# A nanobody against a Paracoccus DUF2846 protein, mutation by mutation

The starting design is a 119-residue nanobody that sits across strands and loops of its target, a DUF2846 domain-containing protein from Paracoccus, using all three CDRs and a little framework. Every structure here is a computed model, and every effect on binding is predicted from those models rather than measured.

Target sequence: MNFWLRVICLLLMPLAAWAEDRPRAGILWNRSGLPATFPLQVKTLPGKDYVVFLVDPDTDDPAIAGYIRGGTFFRLLVPPGNYLLRFAYGTDWRGQDDLFGPDTGWTQIDKPLDFRVIGTSRRSGYLVTLIEENGSMKIVEAAPQDWCQSLRRSSQIREYPKDLPGTTDRDAPKLRYLDQQVQIYDRLCA

Starting nanobody: QVQLQESGGGLVQAGGSLRLSCAASGSISLIDIMGWYRQAPGKLRELVAAINIDGITKYADSVKGRFTISRDNAKNTVYLQMNSLKAEDTAVYYCNAVIFLFDGSDEYWGQGTQVTVSS

The predicted pose of the binder on its target:
């Protein structure tokens, strides 16, 4: 096989459009350097998938990204801050660099959303709904959906071992104590 | 537990119409998305149409202009009006319902109803 035939064969190889397997719904990456604890729920219809980027409005730098399987439940925990929500959308996932290929669509929220602690136990959060109307993707609403902490207590009566330090009589009645456990749960604020 | 009951399938001539219905029953407070999927022999199940609680719709390109999805929230029922039917519409049609929860979702499927379009 001559040199020119090899060069022509290499140049005629199709640029394969690599469709990758769809990511699992959830976080793709967090580049903020901050813990992500504030809720963002996104509602979508089936048919397309999405990547949500939370973007610093001053620097245009994305802080965190998540993958949304259209028409399924989606919640992302996000770092504290004031972010624009920017969405990429399409049908053929090609990876984080190419997203959905050349036909990747884009839409963005009009105003930044503020994710912060309010008082002592309330974290701000949002519910965002996307629809496709007349061939364009629109963000219909960004409603508050804050989380509040709840406590659940459980109690068990337990016995001290007879060999505890400070006991002077091995035949003394067993000592008992109330063992309390506290669990912290997040819930929607009333 | 939610149960979905489809009805309205059958045999129809090409160019004809059918109306599918799917009634949801059980302990239901709110269904976020109702929809119809179909599966033809040898093919993957595909979305036909979906409708959210606010009445916003999505259609597959192959059925736009011919099919109309609607819902009755009071009856927890979704409908699919299928007009100008083609042989390519022959499939088992499945009702789907999605309920979003605090920390996930519940998804329900009907048993399916056969639609056969003859030439």
């Amino acid at each position: 096989m001559n040199f020119w035939l090899r060069v022509i064969c290499l140049l005629l190889m199709p640029l394969a459009a690599w469709a990758e397997d769809r990511p699992r719904a959830g976080i793709l990456w967090n580049r903020s350097g901050l813990p992500a604890t504030f809720p963002l729920q996104v509602k979508t219809l089936p048919g397309k998938d999405y990547v949500v980027f939370l973007v610093d409005p001053d620097t245009d730098d994305p802080a965190i990204a998540g993958y949304i399987r259209g028409g399924t439940f989606f919640r992302l925990l996000v770092p504290p801050g004031n972010y624009l929500l920017r969405f990429a959308y399409g049908t053929d996932w090609r990876g984080q660099d190419d997203l959905f290929g050349p036909d990747t669509g884009w839409t963005q929220i009009d105003k930044p959303l503020d994710f912060r602690v309010i008082g002592t136990s309330r974290r701000s959060g949002y519910l965002v709904t996307l629809i496709e109307e007349n061939g364009s993707m629109k963000i219909v609403e960004a409603a508050p959906q804050d989380w509040c902490q709840s406590l659940r207590r459980s109690s068990q009566i337990r016995e001290y071992p007879k060999d505890l330090p400070g006991t002077t009589d091995r035949d003394a009645p067993k000592l008992r104590y109330l063992d309390q456990q506290v669990q912290i749960y997040d819930r929607l604020c009333a | 537990q939610v149960q979905l009951q489809e009805s309205g399938g059958g045999l129809v001539q090409a160019g004809g119409s059918l109306r599918l219905s799917c009634a949801a029953s059980g302990s239901i407070s709110l269904i976020d998305i109702m929809g119809w999927y179909r599966q033809a022999p040898g093919k993957l199940r595909e979305l036909v149409a979906a409708i959210n609680i606010d009445g916003i719709t999505k259609y597959a390109d192959s059925v736009k202009g011919r099919f109309t999805i609607s819902r009755d929230n009071a009856k927890n029922t979704v409908y699919l009006q299928m007009n100008s039917l083609k042989a390519e519409d022959t499939a088992v049609y499945y009702c789907n319902a999605v309920i979003f929860l605090f920390d996930g979702s519940d998804e329900y499927w009907g048993q399916g109803t056969q639609v056969t379009v003859s030439s």

Numbering is sequential along each chain and follows no antibody scheme. From CDR1, Asp32 forms a salt bridge with target Lys43, while Ile33 rests against target Leu45, Pro46 and Gly71. The nanobody's framework Leu47 and CDR2 Ala50 also lean on that proline. Further along CDR2, Ile56 meets target Ile131, and Lys58 lies over target Leu45, close to target Lys48 and paired with target Glu132.

In CDR3, Phe100 covers target Lys43, Thr72 and Phe73. Phe102 lies against target Trp147 and Leu188 and makes a backbone hydrogen bond to target Arg75, which also forms a salt bridge with the nanobody's Asp103.

## Phe100Tyr

Scored against the target, variant Phe100Tyr shows a predicted gain in affinity. The CDR3 ring stays against target Lys43 and Phe73 but gives up Thr72. A hydroxyl may suit the partly polar surroundings of the lysine, although no new hydrogen bond appears to account for the gain. Tyr100 is carried forward.

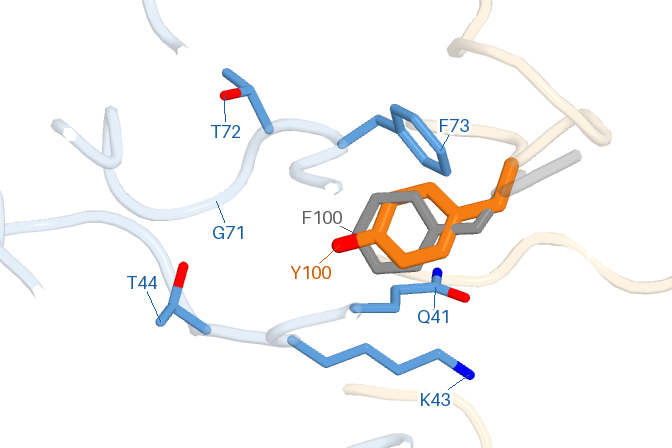
Phe100Tyr, with the old side chain in gray, the new one in orange and the target's residues, including Lys43, Thr72 and Phe73, in blue. Each close-up shows one of several predicted models, with close polar atoms joined by dashes; some don't hold up in repeat predictions, and the text doesn't count them.

## Ser105Asp

Ser105Asp is expected to weaken the complex greatly. This CDR3 serine only grazes target Phe73, yet with aspartate the nanobody can no longer be placed reliably. A charge beside an aromatic ring could be costly to desolvate, but that remains a guess. Ser105 stays.

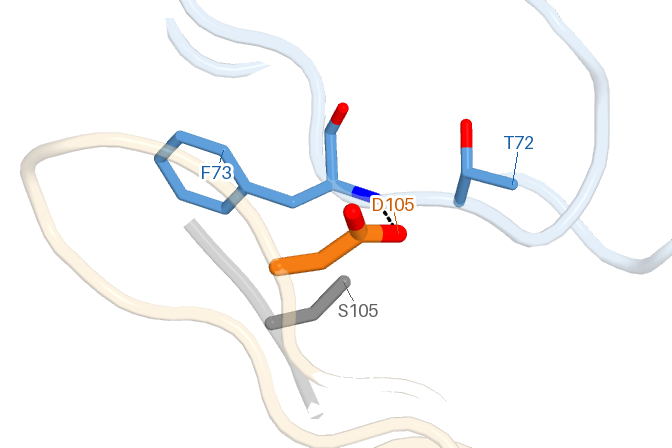
Ser105Asp beside target Thr72 and Phe73.

## Val98Ile

Val98Ile is likely a major setback. Val98, in CDR3, makes only glancing contact with target Gly71, and one added methyl group leaves the model without a trustworthy binding mode. So slight a contact does not explain the loss; perhaps the valine helps set the loop's shape. It is retained.

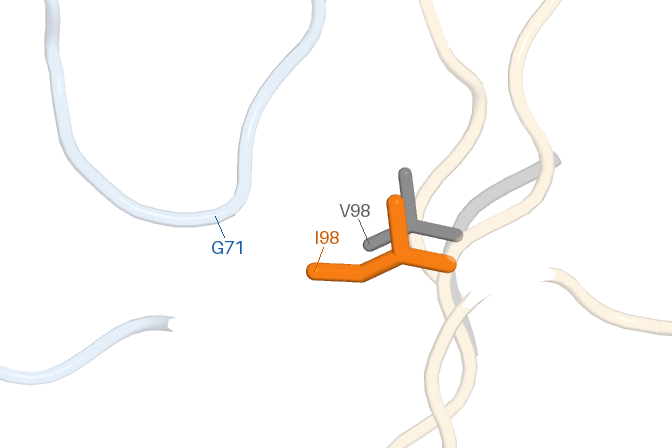
Val98Ile near target Gly71.

## Ile33Val

Variant Ile33Val comes out with a large predicted loss in affinity. In the best design so far, this CDR1 isoleucine touches target Leu45 and Gly71, linking two target loops. Valine yields no dependable placement, which suggests that the extra carbon is needed to span them. Ile33 stays.

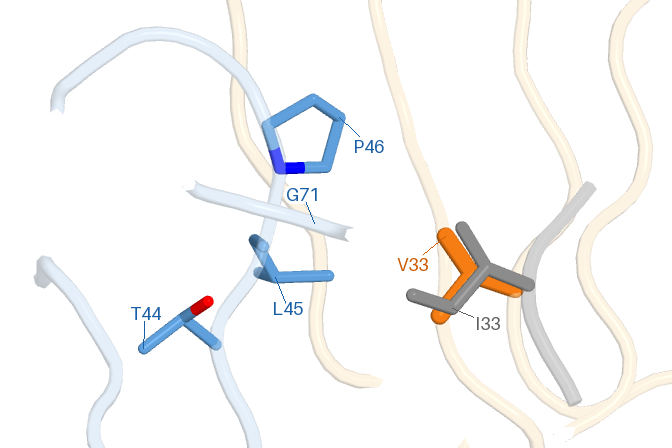
Ile33Val among target Thr44, Leu45, Pro46 and Gly71.

## Gly104Trp

Gly104Trp is expected to destabilize the complex severely. The CDR3 glycine just brushes target Phe73, and the tryptophan variant finds no convincing fit. There may be no room for an indole, or the loop may need a backbone conformation that glycine adopts more easily. The mutation is dropped.

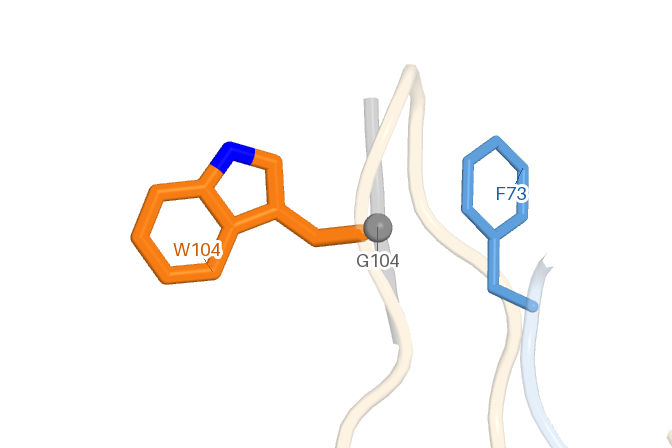
Gly104Trp near target Phe73, with the variant laid onto the earlier design's pose.

## Phe102Met

Phe102Met is likely a large step backward. In the best design so far, the CDR3 ring lies against target Trp147, Arg187 and Leu188, alongside the backbone hydrogen bond to Arg75. With methionine, the nanobody's position becomes uncertain. Hydrophobicity alone seems insufficient, presumably because a flexible chain cannot replace a flat, rigid face. Phe102 stays.

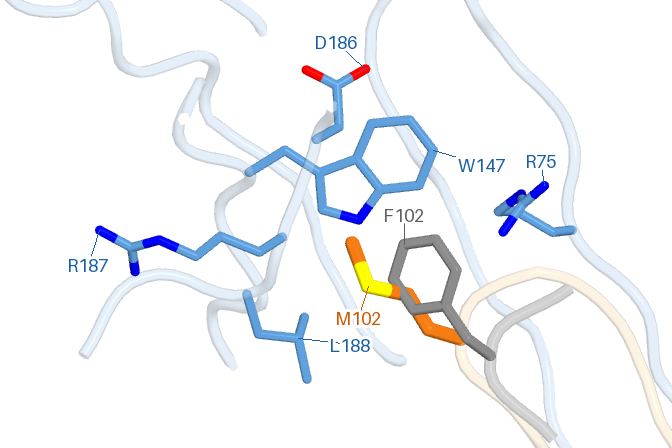
Phe102Met with target Arg75, Trp147, Arg187 and Leu188.

## Lys58Ala

For variant Lys58Ala, the prediction is a large gain in affinity. Alanine keeps this CDR2 position in contact with target Leu45, while giving up both the salt bridge to target Glu132 and the close approach to target Lys48. Relief from repulsion between the two lysines plausibly outweighs the lost ion pair, a reminder to judge a salt bridge together with its neighbours. Ala58 joins Tyr100 in the best design so far.

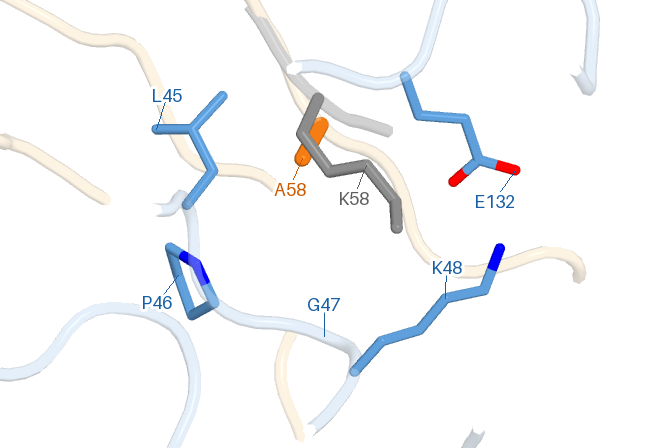
Lys58Ala with target Leu45, Lys48 and Glu132.

## Tyr100Trp

Tyr100Trp is expected to weaken the complex. The indole keeps target Lys43 and Phe73 and reaches Thr72, but the nanobody's Ile33 loses its contact with target Gly71. The bulkier CDR3 ring may gain its extra surface at the expense of CDR1. Tyr100 is retained.

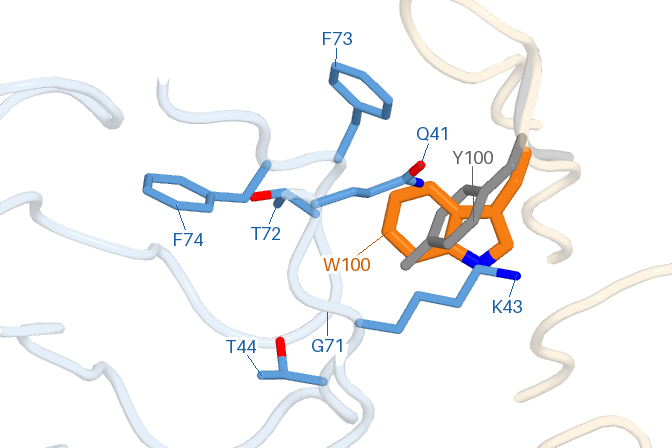
Tyr100Trp with target Lys43, Gly71, Thr72 and Phe73.

## Ser105Ile

Ser105Ile is likely a serious setback. Isoleucine settles against target Phe73, which serine hardly reaches, but the nanobody's Ile33 again parts from target Gly71. Since a charged and a hydrophobic replacement both fare badly, the serine's small size may be what matters. It stays.

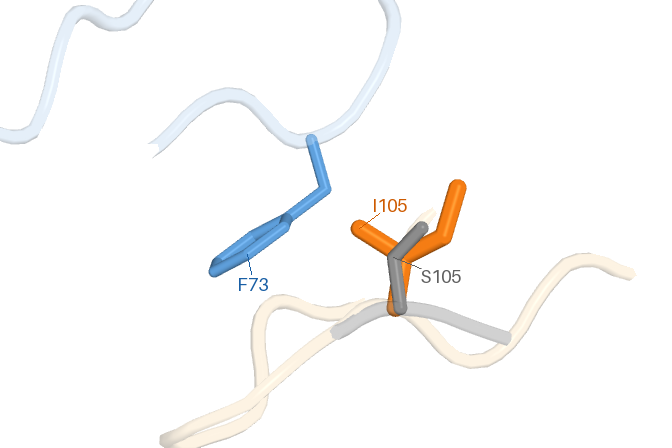
Ser105Ile beside target Phe73.

## Phe102Asn

Scored against the target, variant Phe102Asn gives a predicted loss in affinity. The packing against target Trp147, Arg187 and Leu188 disappears, as does the backbone hydrogen bond, leaving only faint contact with target Phe73 and Arg75. A short polar amide appears unable to cover this patch, and it is not kept.

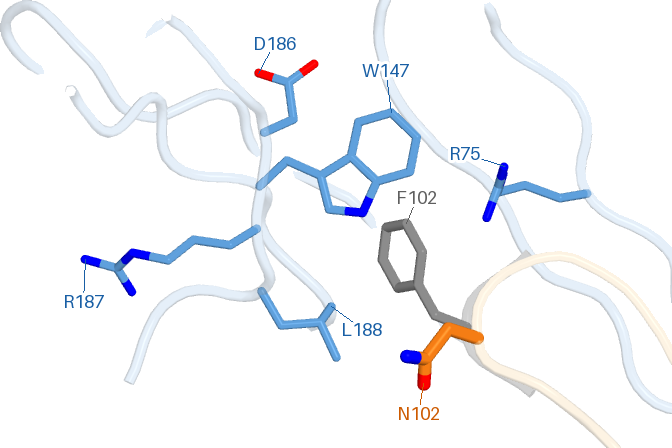
Phe102Asn with target Arg75, Trp147, Arg187 and Leu188.

## Phe102Arg

Phe102Arg is expected to weaken the complex substantially. Arginine preserves the backbone bond to target Arg75 and the contact with Arg187, and adds a hydrogen bond to the backbone of target Asp186. However, it leaves target Trp147 and Leu188 and brings a positive charge near two target arginines. The new bond probably cannot repay those costs, and phenylalanine remains.

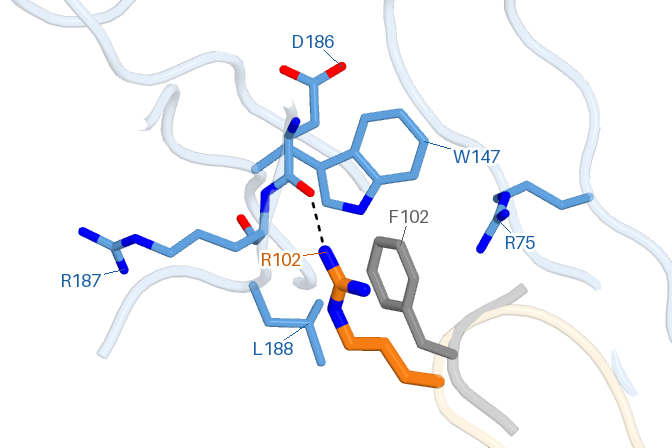
Phe102Arg with target Arg75, Trp147, Asp186, Arg187 and Leu188.

## Phe102Ser

Phe102Ser is likely a major setback. Serine holds the backbone hydrogen bond to target Arg75 but makes none of the ring's contacts with Trp147, Arg187 and Leu188. This argues that much of the position's value lies in side-chain packing. The variant is set aside.

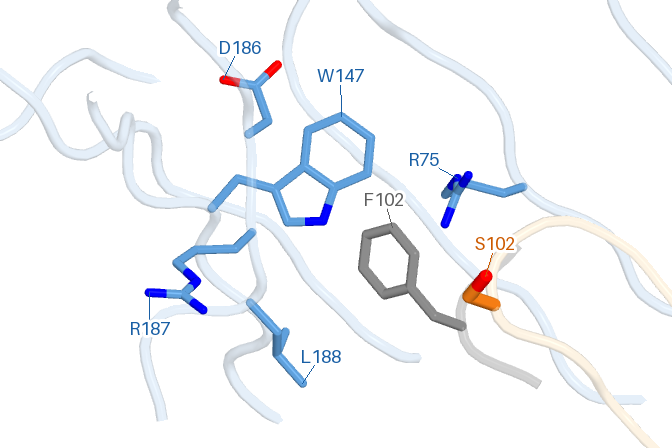
Phe102Ser with target Arg75, Trp147, Arg187 and Leu188.

## Phe102Tyr

Variant Phe102Tyr shows a steep computed loss in affinity. The backbone bond to target Arg75 survives, but the ring no longer lies against Trp147, Arg187 or Leu188. The hydroxyl may be hard to fit or to bury here, displacing the ring, even though the same substitution helps at nanobody position 100. Phe102 stays.

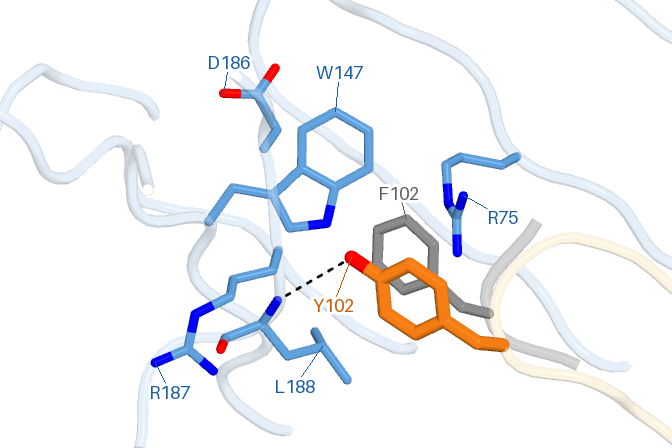
Phe102Tyr with target Arg75, Trp147, Arg187 and Leu188.

## Ile56Tyr/Thr57Ser

Ile56Tyr/Thr57Ser is expected to strengthen the complex. In CDR2, tyrosine takes over the isoleucine's contact with target Ile131, and serine, like threonine, merely skims target Leu45 and Glu132. Elsewhere in the nanobody, Asp32 recovers its salt bridge to target Lys43, absent from the preceding best design, and Phe102 adds target Asp186, while Ile33 loses target Leu45.

The pattern suggests a small reseating of the nanobody, possibly around the broader ring, but neither mutation is tested alone and neither can take the credit. Both are carried forward.

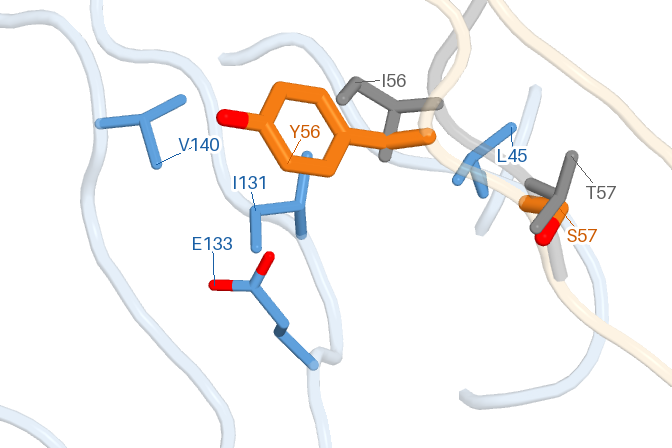
Ile56Tyr/Thr57Ser with target Leu45, Ile131, Glu133 and Val140.

## Phe102Trp

Phe102Trp is likely a wash. Tryptophan reproduces the backbone bond to target Arg75 and the packing against Trp147, Asp186, Arg187 and Leu188, although the nanobody's Asp32 loses its salt bridge to target Lys43. The patch seems to accept a larger aromatic face if it is mostly nonpolar. With no clear gain, Phe102 is retained.

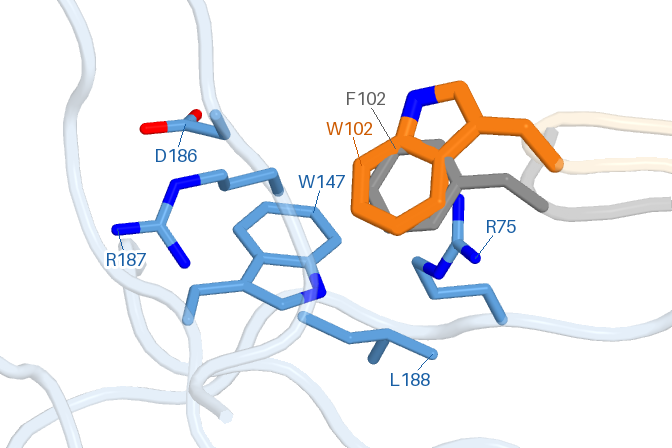
Phe102Trp with target Arg75, Trp147, Asp186, Arg187 and Leu188.

## Leu101Val

Variant Leu101Val brings essentially no change in predicted affinity. Both side chains make only marginal contact with target Phe73, so shortening this CDR3 residue probably removes little from the interface. Leu101 stays.

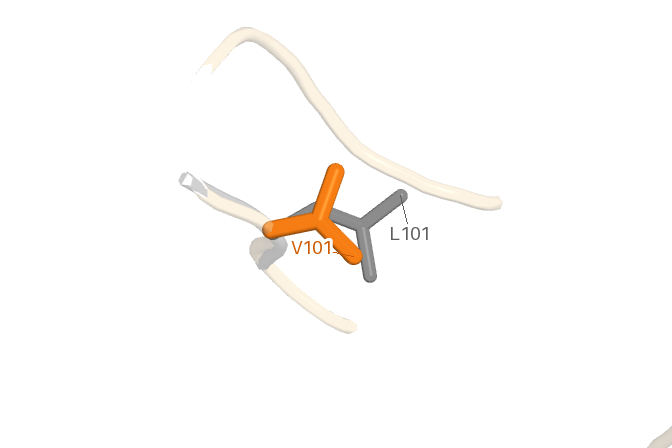
Leu101Val, with no target residue close enough to be drawn.

## Phe100Tyr/Lys58Ala/Ile56Tyr/Thr57Ser together

The best design overall combines Phe100Tyr, Lys58Ala and Ile56Tyr/Thr57Ser. It is predicted to bind far better than the start, and its interface is modelled with confidence.

Final nanobody: QVQLQESGGGLVQAGGSLRLSCAASGSISLIDIMGWYRQAPGKLRELVAAINIDGYSAYADSVKGRFTISRDNAKNTVYLQMNSLKAEDTAVYYCNAVIYLFDGSDEYWGQGTQVTVSS

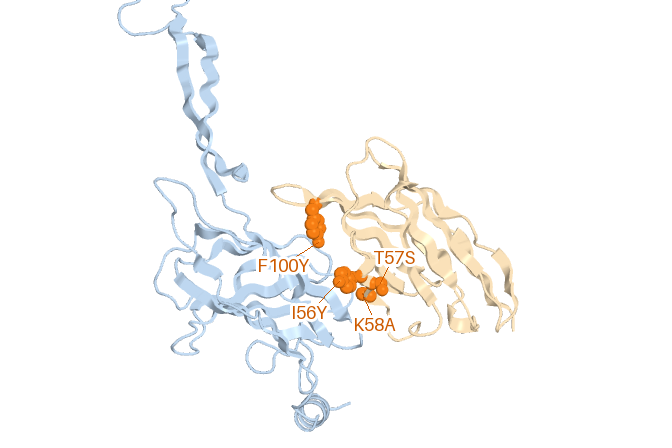
The whole final complex, with the target in pale blue, the nanobody in pale orange and the side chains that differ from the start as orange spheres.

## What this target wants from a binder

The predictions favor two aromatic anchors in CDR3. At position 102 they prefer phenylalanine or tryptophan, lying against target Trp147 and the stretch from Asp186 to Leu188. Methionine, arginine, serine and even tyrosine fare far worse; asparagine also loses, though the contacts do not explain why it loses less. At position 100, over target Lys43 and Phe73, tyrosine is preferred to either phenylalanine or tryptophan. The nanobody's Asp32 and Asp103 pair with target Lys43 and Arg75, but neither is tested by mutation.

In the other CDRs, the models favor isoleucine at 33 against target Gly71, a small neutral residue at 58 against target Leu45, and Tyr56 over target Ile131 in combination with Ser57. The nanobody's Leu47 and Ala50 remain on target Pro46.

The predictions argue against a positive charge near target Lys48, a shorter side chain at nanobody position 33, and added bulk at the nanobody's Val98, Gly104 or Ser105. Position 101 tolerates valine, but light contact with the target is no assurance that a CDR3 residue is free to change.